Reshaping a minibinder for an FeS assembly SUF system protein

The binder covers a surface of loops and helices where nonpolar side chains, including tryptophans, prolines, isoleucine and leucine, lie among acidic ones. This surface belongs to an FeS assembly SUF system protein from Alphaproteobacteria. All structures and binding effects described here are computed estimates, untested by experiment.

Target sequence: MDDRDQNTTGGLSEDLLTQASMGHPYGSFMPGPSAEEGMQAKAGEKLADGEEKADHEAMLDGLRTVYDPEIPVNIYDLGLIYECEMDEAGDVAVTMTLTAPACPVAGEMPGQVAQAVANVAGVGEVTVTLTWEPAWTPDRMSDDAKMALDYF

Starting binder, 64 residues in three helices: PSEYEMKVMRLKAVGEEMKRFGPHAQENPEYLRLNREYMILMYYILEQQGKLPALKAAAKKKHQ

In silico complex, binder last:
């Protein structure tokens, strides 16, 4: 007796059947935003000339408003933000990863991050890029997150 | 050791194992299994410490 076909077969569920059917109203049934390496999400508008740029801490505070869908800890403290840099014009590039690539809402996270950073006063256009390399490890968590887990 | 202490020790051991994977870890079933276990343990530990209610309460205050 084989258990292979008890509830789901490998072809049924997970490996993103295709991305060919964009624009469907059933986002979870048909993948909308793909959680593929290098996918990008954008938000915000360029700063007006003379508008003051946000400082780095303000951008980090924006990132701290976004929470992981499985663990109610913000994505910055989880170490999911690999890079976050603002250029001379106030436009921001974020590179991030996710903890659960199979999660149905995982592909929406880069868009949520882009919007959260763009909502910070003094931030221009935001581009968030998803990467799977390097793979996330717990070493990337902030000291505050590690202390909360009795990591010592 | 208590059950809580055993889970903290397990969390640390799982985290160390996850560091041994190199490129393409997200395609490796063993990494994915360890990652999932790590998240489950993390949630348990945060819940036992009362950190989950505090985090949710702070979020509600922010939305006022």
């Amino acid at each position: 007796m084989d258990d292979r076909d008890q509830n789901t077969t490998g072809g049924l569920s997970e490996d993103l059947l295709t991305q060919a059917s964009m624009g469907h109203p059933y986002g979870s049934f048909m993948p909308g935003p793909s959680a593929e390496e290098g996918m990008q999400a954008k938000a915000g508008e360029k700063l007006a000339d003379g508008e003051e740029k946000a400082d780095h801490e303000a951008m980090l505070d924006g990132l701290r408003t976004v929470y992981d869908p499985e663990i109610p800890v913000n994505i910055y403290d989880l170490g999911l933000i690999y890079e976050c840099e603002m250029d001379e014009a106030g436009d921001v590039a974020v590179t991030m990863t996710l903890t659960a690539p199979a999660c149905p809402v995982a592909g929406e996270m880069p868009g949520q991050v882009a919007q959260a950073v763009a909502n910070v006063a003094g931030v221009g256009e935001v581009t968030v890029t998803l990467t799977w390399e390097p793979a996330w490890t717990p070493d990337r968590m902030s000291d505050d997150a590690k202390m909360a887990l009795d990591y010592f | 050791p208590s059950e809580y202490e055993m889970k903290v020790m397990r969390l640390k051991a799982v985290g160390e194992e996850m560091k041994r994977f190199g490129p393409h870890a997200q395609e490796n079933p063993e990494y994915l299994r360890l990652n999932r276990e790590y998240m489950i343990l993390m949630y348990y530990i945060l819940e036992q410490q009362g950190k989950l209610p505090a985090l949710k309460a702070a979020a509600k205050k922010k939305h006022q």

Each variant makes one or more swaps in the working design, meaning the best binder so far.

1. Q: What does Y31I do in the binder's second helix? A: It is predicted to impair binding severely. Y31 rests against target A135 and hydrogen bonds to the backbone of target W136. Isoleucine is shorter and has no hydroxyl, which may explain the loss, although the variant cannot be placed reliably on the target. The starting binder remains the working design.

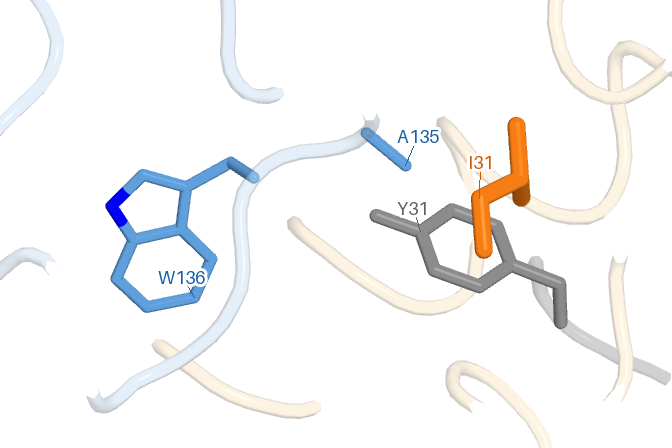
Y31I beside target A135 and W136, with the old side chain in gray, the new one in orange and target residues in blue. These views use one predicted model apiece and draw its polar contacts as dashes; a bond that most other predictions lack is treated as absent in the text.

2. Q: How does Y31W fare at the same position? A: Predicted affinity is far lower, and Y31 stays. The modeled complex is too uncertain to show new contacts. Tryptophan is aromatic but bulkier than tyrosine and lacks its hydroxyl, so a ring alone seems insufficient here.

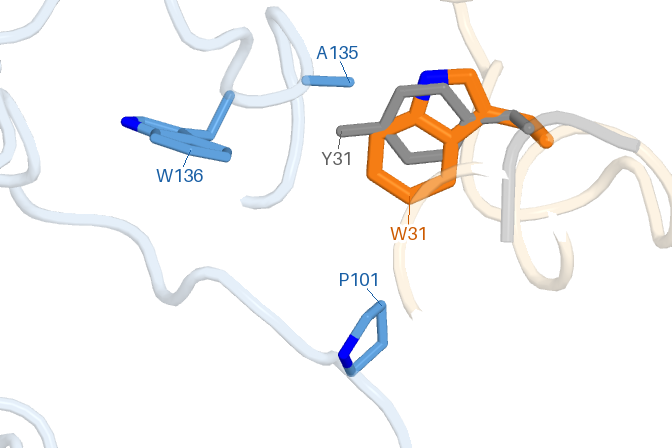
Y31W with target P101, A135 and W136.

3. Q: What if Y31W is paired with Y38W, also in the second helix? A: The pair is expected to hurt and is not kept. W31 touches target P101 and A135 without the hydrogen bond to W136. W38 retains contact with target W136, P138 and M141 and adds I71, but now lies against target Y151 without bonding to it. Elsewhere, binder L55 reaches target P72, while binder Y4, M42 and Y43 lose target D150, L78 and I71, respectively. The setback is milder than with Y31W alone, so the larger ring at 38 may partly compensate.

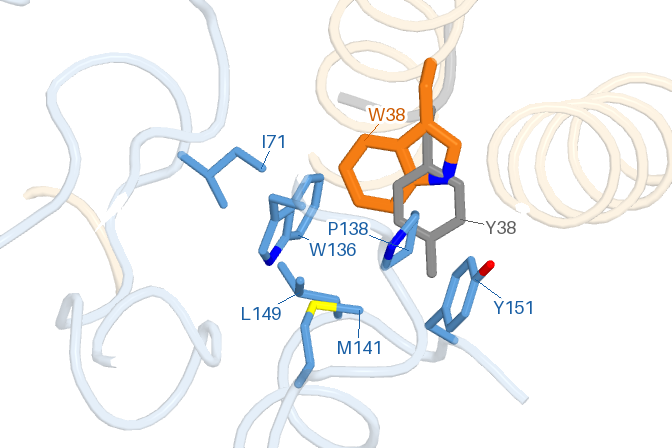
Y38W among target I71, W136, P138, M141, L149 and Y151.

4. Q: What comes of L55M in the third helix? A: Predicted affinity is essentially unchanged. Leucine only grazes target V73, and methionine finds no lasting partner, so little appears to be gained or lost. The working design keeps L55.

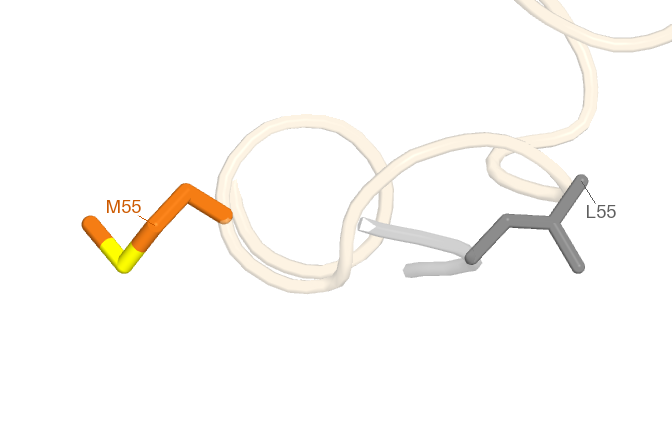
L55M, with the old binder laid onto the new pose and no target residue near enough to draw.

5. Q: How does M42K in the second helix affect binding? A: It is expected to hurt badly, so M42 stays. The methionine sits among target I71, L78, M141 and L149, all nonpolar. The variant yields no trustworthy bound arrangement, but a likely cause is the cost of taking lysine's charge out of water and burying it in this oily patch.

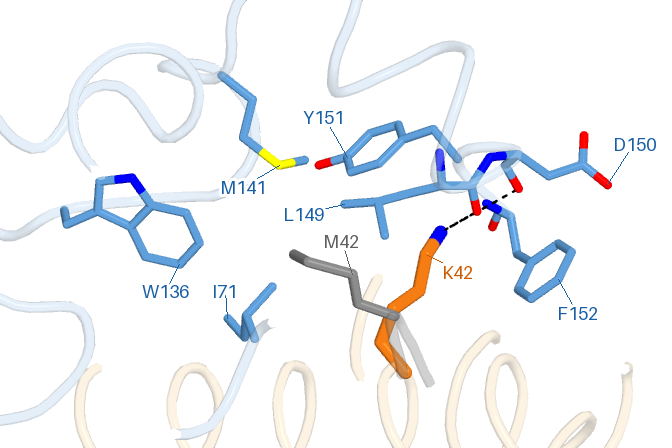
M42K with nearby target residues, including I71, W136, M141 and L149.

6. Q: What happens when V8A in the first helix accompanies Y31W? A: Predicted affinity is much lower, and both swaps are dropped. V8 only brushes target L149 and D150, whereas Y31 bonds to the target backbone at W136. The variant's placement is unresolved. Y31W alone already causes a large predicted loss, so this says little about alanine at 8.

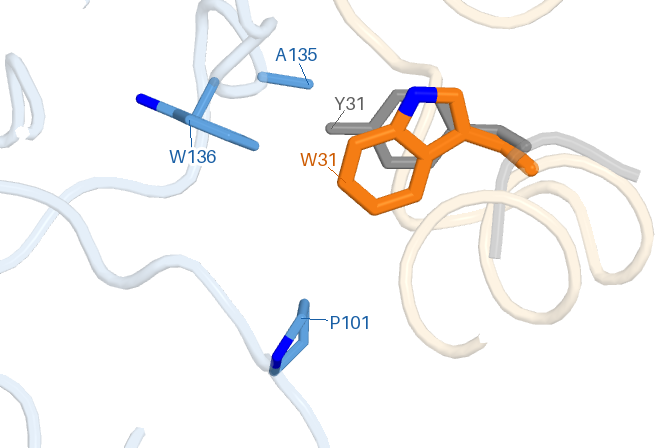
The Y31W swap of this pair, near target P101, A135 and W136.

7. Q: What about M18K in the first helix with M39I in the second? A: Together they are predicted to impair binding sharply, and neither is kept. Both methionines lean on target W136, with M18 also meeting target P138 and M39 meeting target I71 and T99. Lysine brings charge to a nonpolar spot, and branched isoleucine may fit less easily than flexible methionine. With no dependable model of the complex and neither swap tried alone, either could be responsible.

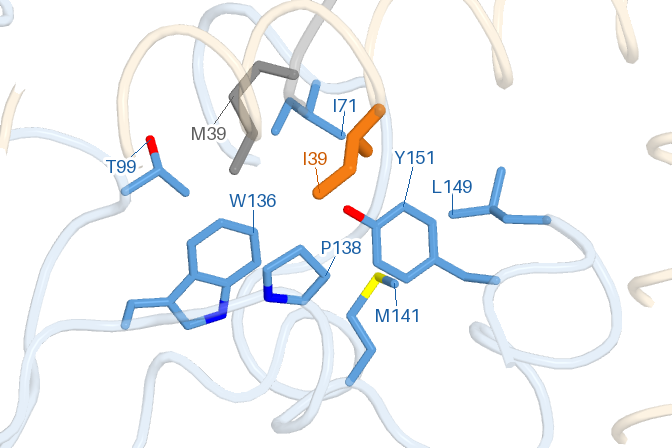
M39I with surrounding target residues, including I71, T99 and W136.

8. Q: What follows from A25R, in the loop after the first helix, together with Y31H? A: The pair is expected to hurt greatly and is set aside. A25 makes only glancing contact with target E133 and A135, and the new side chains cannot be located with confidence. Histidine may be too short to reproduce Y31's hydrogen bond to target W136, in keeping with the other swaps there, but arginine could also contribute.

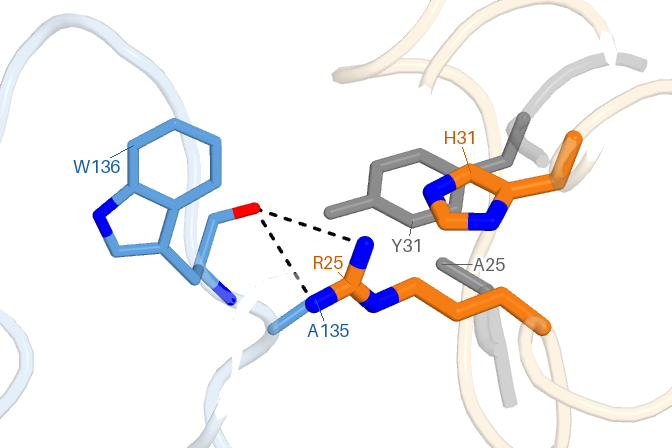
A25R and Y31H with target A135 and W136.

9. Q: How does V8E in the first helix turn out? A: Predicted affinity is lower, so V8 remains. Where valine skims target L149 and D150, glutamate puts a negative charge beside that aspartate. Binder Y4 and Q49 both lose their hydrogen bonds to target D150, suggesting that repulsion unsettles this edge of the interface.

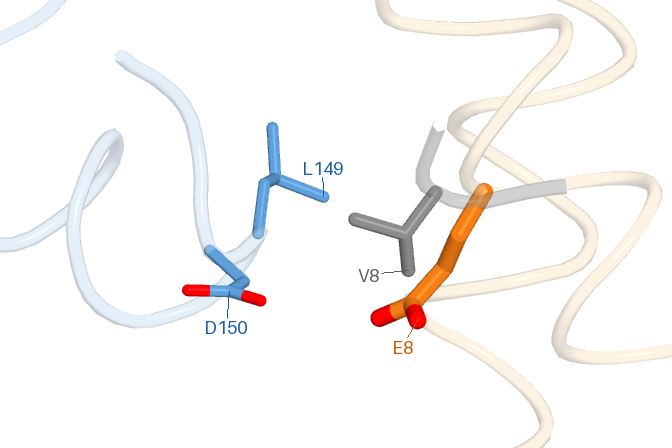
V8E next to target L149 and D150.

10. Q: What does Q26H do in the loop after the first helix? A: It is predicted to improve binding, and H26 enters the working design. Glutamine lies against target P101 and W132, and histidine keeps the contact with W132. Its flat ring may suit the tryptophan better, but no new contact appears to explain the gain.

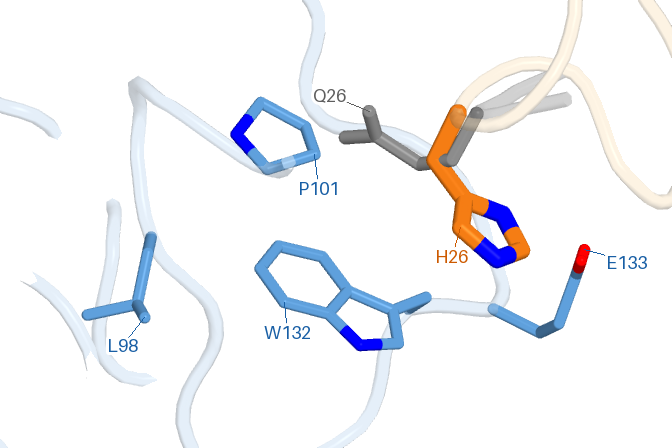
Q26H with target L98, P101, W132 and E133.

11. Q: What is the effect of L32E in the second helix? A: Predicted affinity falls steeply, and L32 is retained. Both side chains touch target P101, so the contacts alone do not explain the drop. Plausibly, a polar, charged group is a poorer cover than leucine for proline's nonpolar ring.

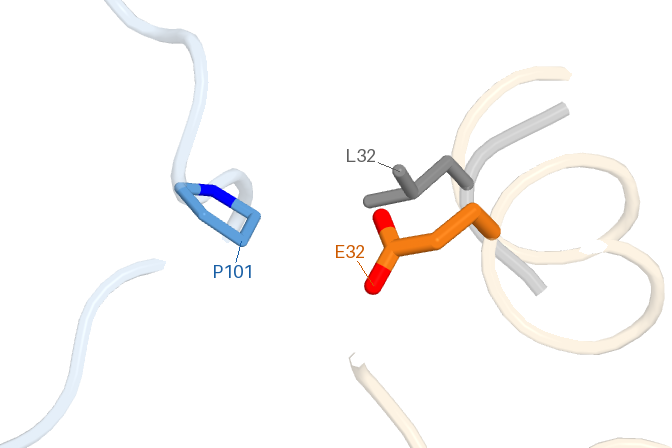
L32E beside target P101.

12. Q: How do L46M in the second helix and K51L in the third fare together? A: They are expected to hurt, leaving the working design as it is. Binder position 46 still meets target L149, and position 51 still meets target A148. These unchanged contacts offer no explanation, and neither swap can be singled out.

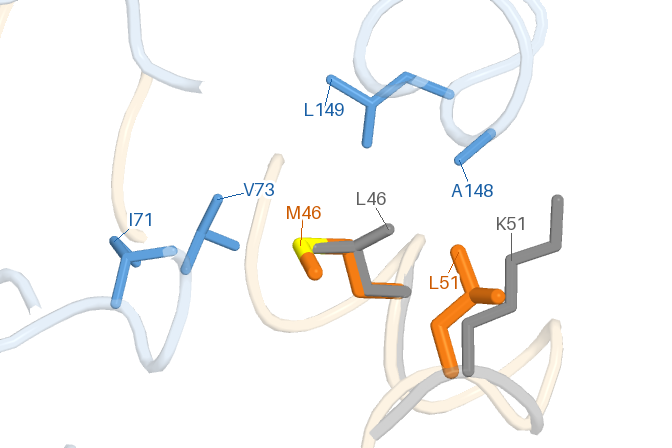
L46M and K51L near target I71, V73, A148 and L149, with the old binder laid onto the new pose.

13. Q: What if G15N in the first helix is combined with L32Q? A: Binding is predicted to be greatly impaired, and neither swap is carried forward. G15 scarcely reaches target P138, while asparagine rests on it and hydrogen bonds to target D139. Q32 gives up leucine's contact with target P101. Binder K56 and A59 pick up target P72 and Y67, but binder L11 loses target L149, and binder Q49 loses its hydrogen bonds to target A148 and D150. A preference for a nonpolar side chain at 32 would fit both this result and L32E, though G15N may also shift the binder.

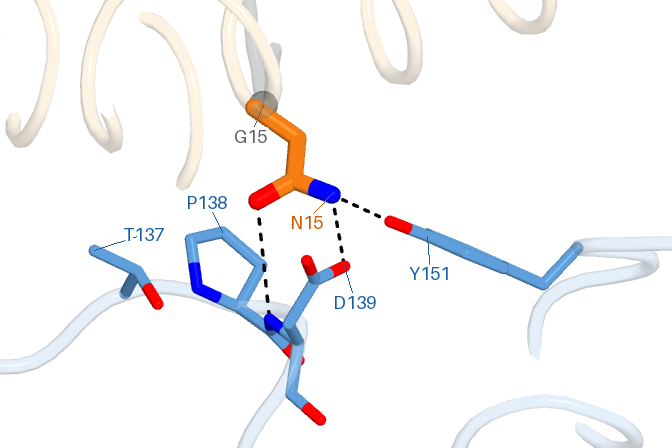
G15N with target T137, P138, D139 and Y151.

14. Q: What results from Q49N in the second helix plus K62R in the third? A: Predicted affinity is higher, and both join H26 in the working design. The shorter N49 keeps the hydrogen bond to the backbone of target A148 but loses the one to target D150. R62 forms a salt bridge with target D144, where lysine had no stable partner. Binder K51 also gains a salt bridge to target D150, and binder L55 settles against target V73 and D144. Better charge pairing may underlie the gain, but the credit belongs to the swaps jointly.

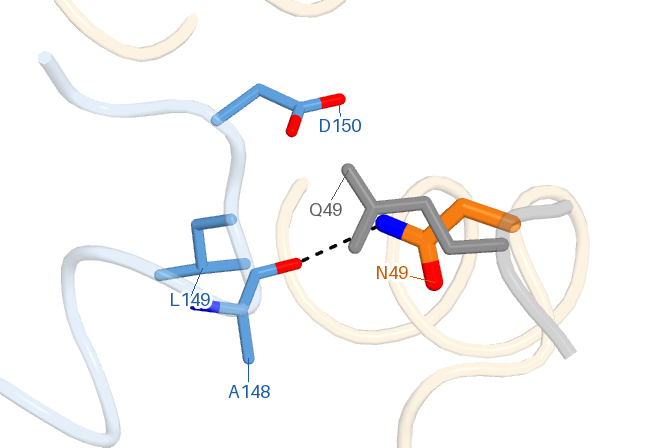
Q49N beside target A148, L149 and D150.

15. Q: What about Y4F in the first helix with M39E in the second? A: This variant is predicted to impair binding and is not adopted. F4 still touches target D150 but lacks the hydroxyl that bonded to it. E39 keeps contact with target I71 and hydrogen bonds to target T99, yet it leaves target W136 and brings a negative charge near target E70. Binder E16 likewise ends up near target D139. Binder K56 gains target P72, while binder K51, L55 and H63 lose their links to target D150, A145 and D61. Repulsion and lost polar bonds may both matter, and the swaps cannot be separated.

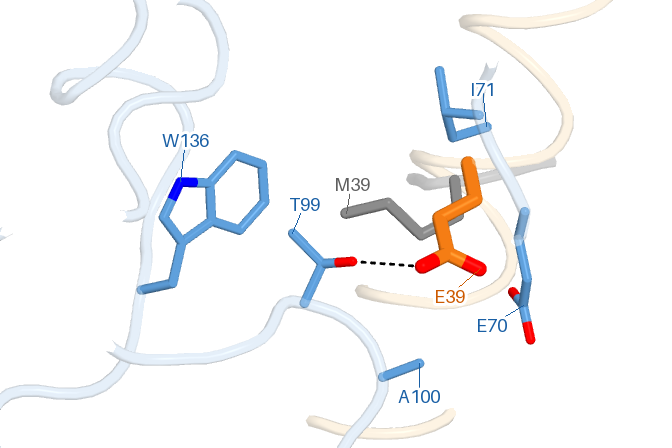
M39E among target E70, I71, T99, A100 and W136.

16. Q: What does K12R do in the first helix? A: Predicted affinity stays about level, so K12 remains. Lysine lies along target Y151 and hydrogen bonds to its backbone, whereas arginine bonds to the backbone of target D150. One interaction seems to stand in for the other.

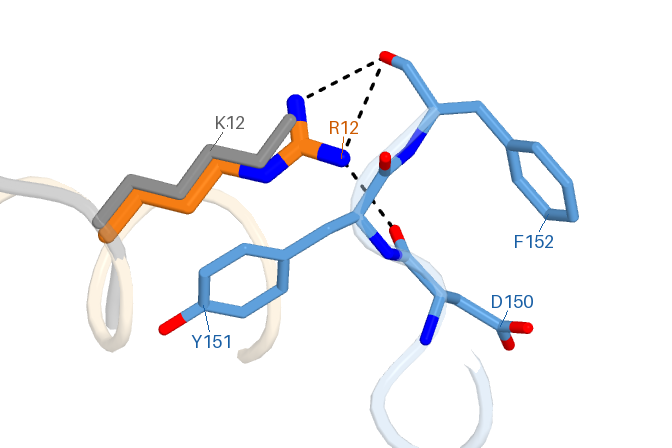
K12R with target D150, Y151 and F152.

The best design overall carries Q26H, Q49N and K62R. Its predicted affinity is far higher than the starting binder's, and its interface is modeled with confidence.

Final sequence: PSEYEMKVMRLKAVGEEMKRFGPHAHENPEYLRLNREYMILMYYILEQNGKLPALKAAAKKRHQ

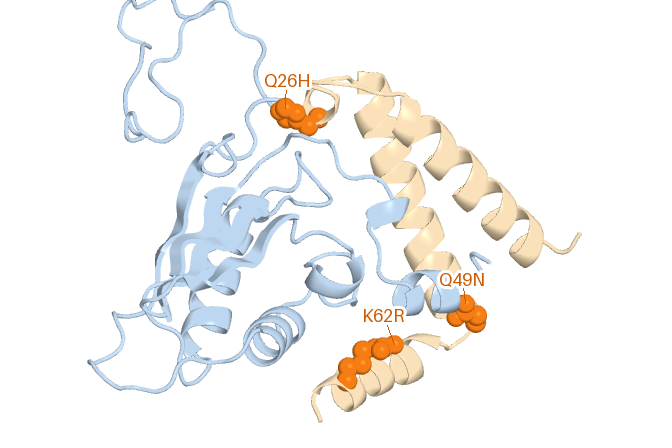
The whole final complex, with the target in pale blue, the binder in pale orange and the side chains from Q26H, Q49N and K62R as orange spheres.

Against this target, the predictions favor a nonpolar core built around the binder's second helix. Binder Y38, M39 and M42, joined by M18, cover the patch formed by target I71, W136, P138 and L149, while binder L32 covers target P101. Tyrosine is preferred at binder position 31, probably because its hydroxyl reaches the backbone of target W136. Histidine is favored at 26, where the final model places it against both target W132 and P101.

Around that core, the models favor positive side chains facing the target's acids: binder K19, R36, K51 and R62 pair with target D139, E70, D150 and D144, respectively. R62 is supported as a swap only together with N49, and positions 12 and 55 tolerate the similar side chains tried. The predictions argue against replacing Y31, putting charge at nonpolar positions such as 32 and 42, and placing acidic side chains near the target's own, as at position 8 and possibly 39.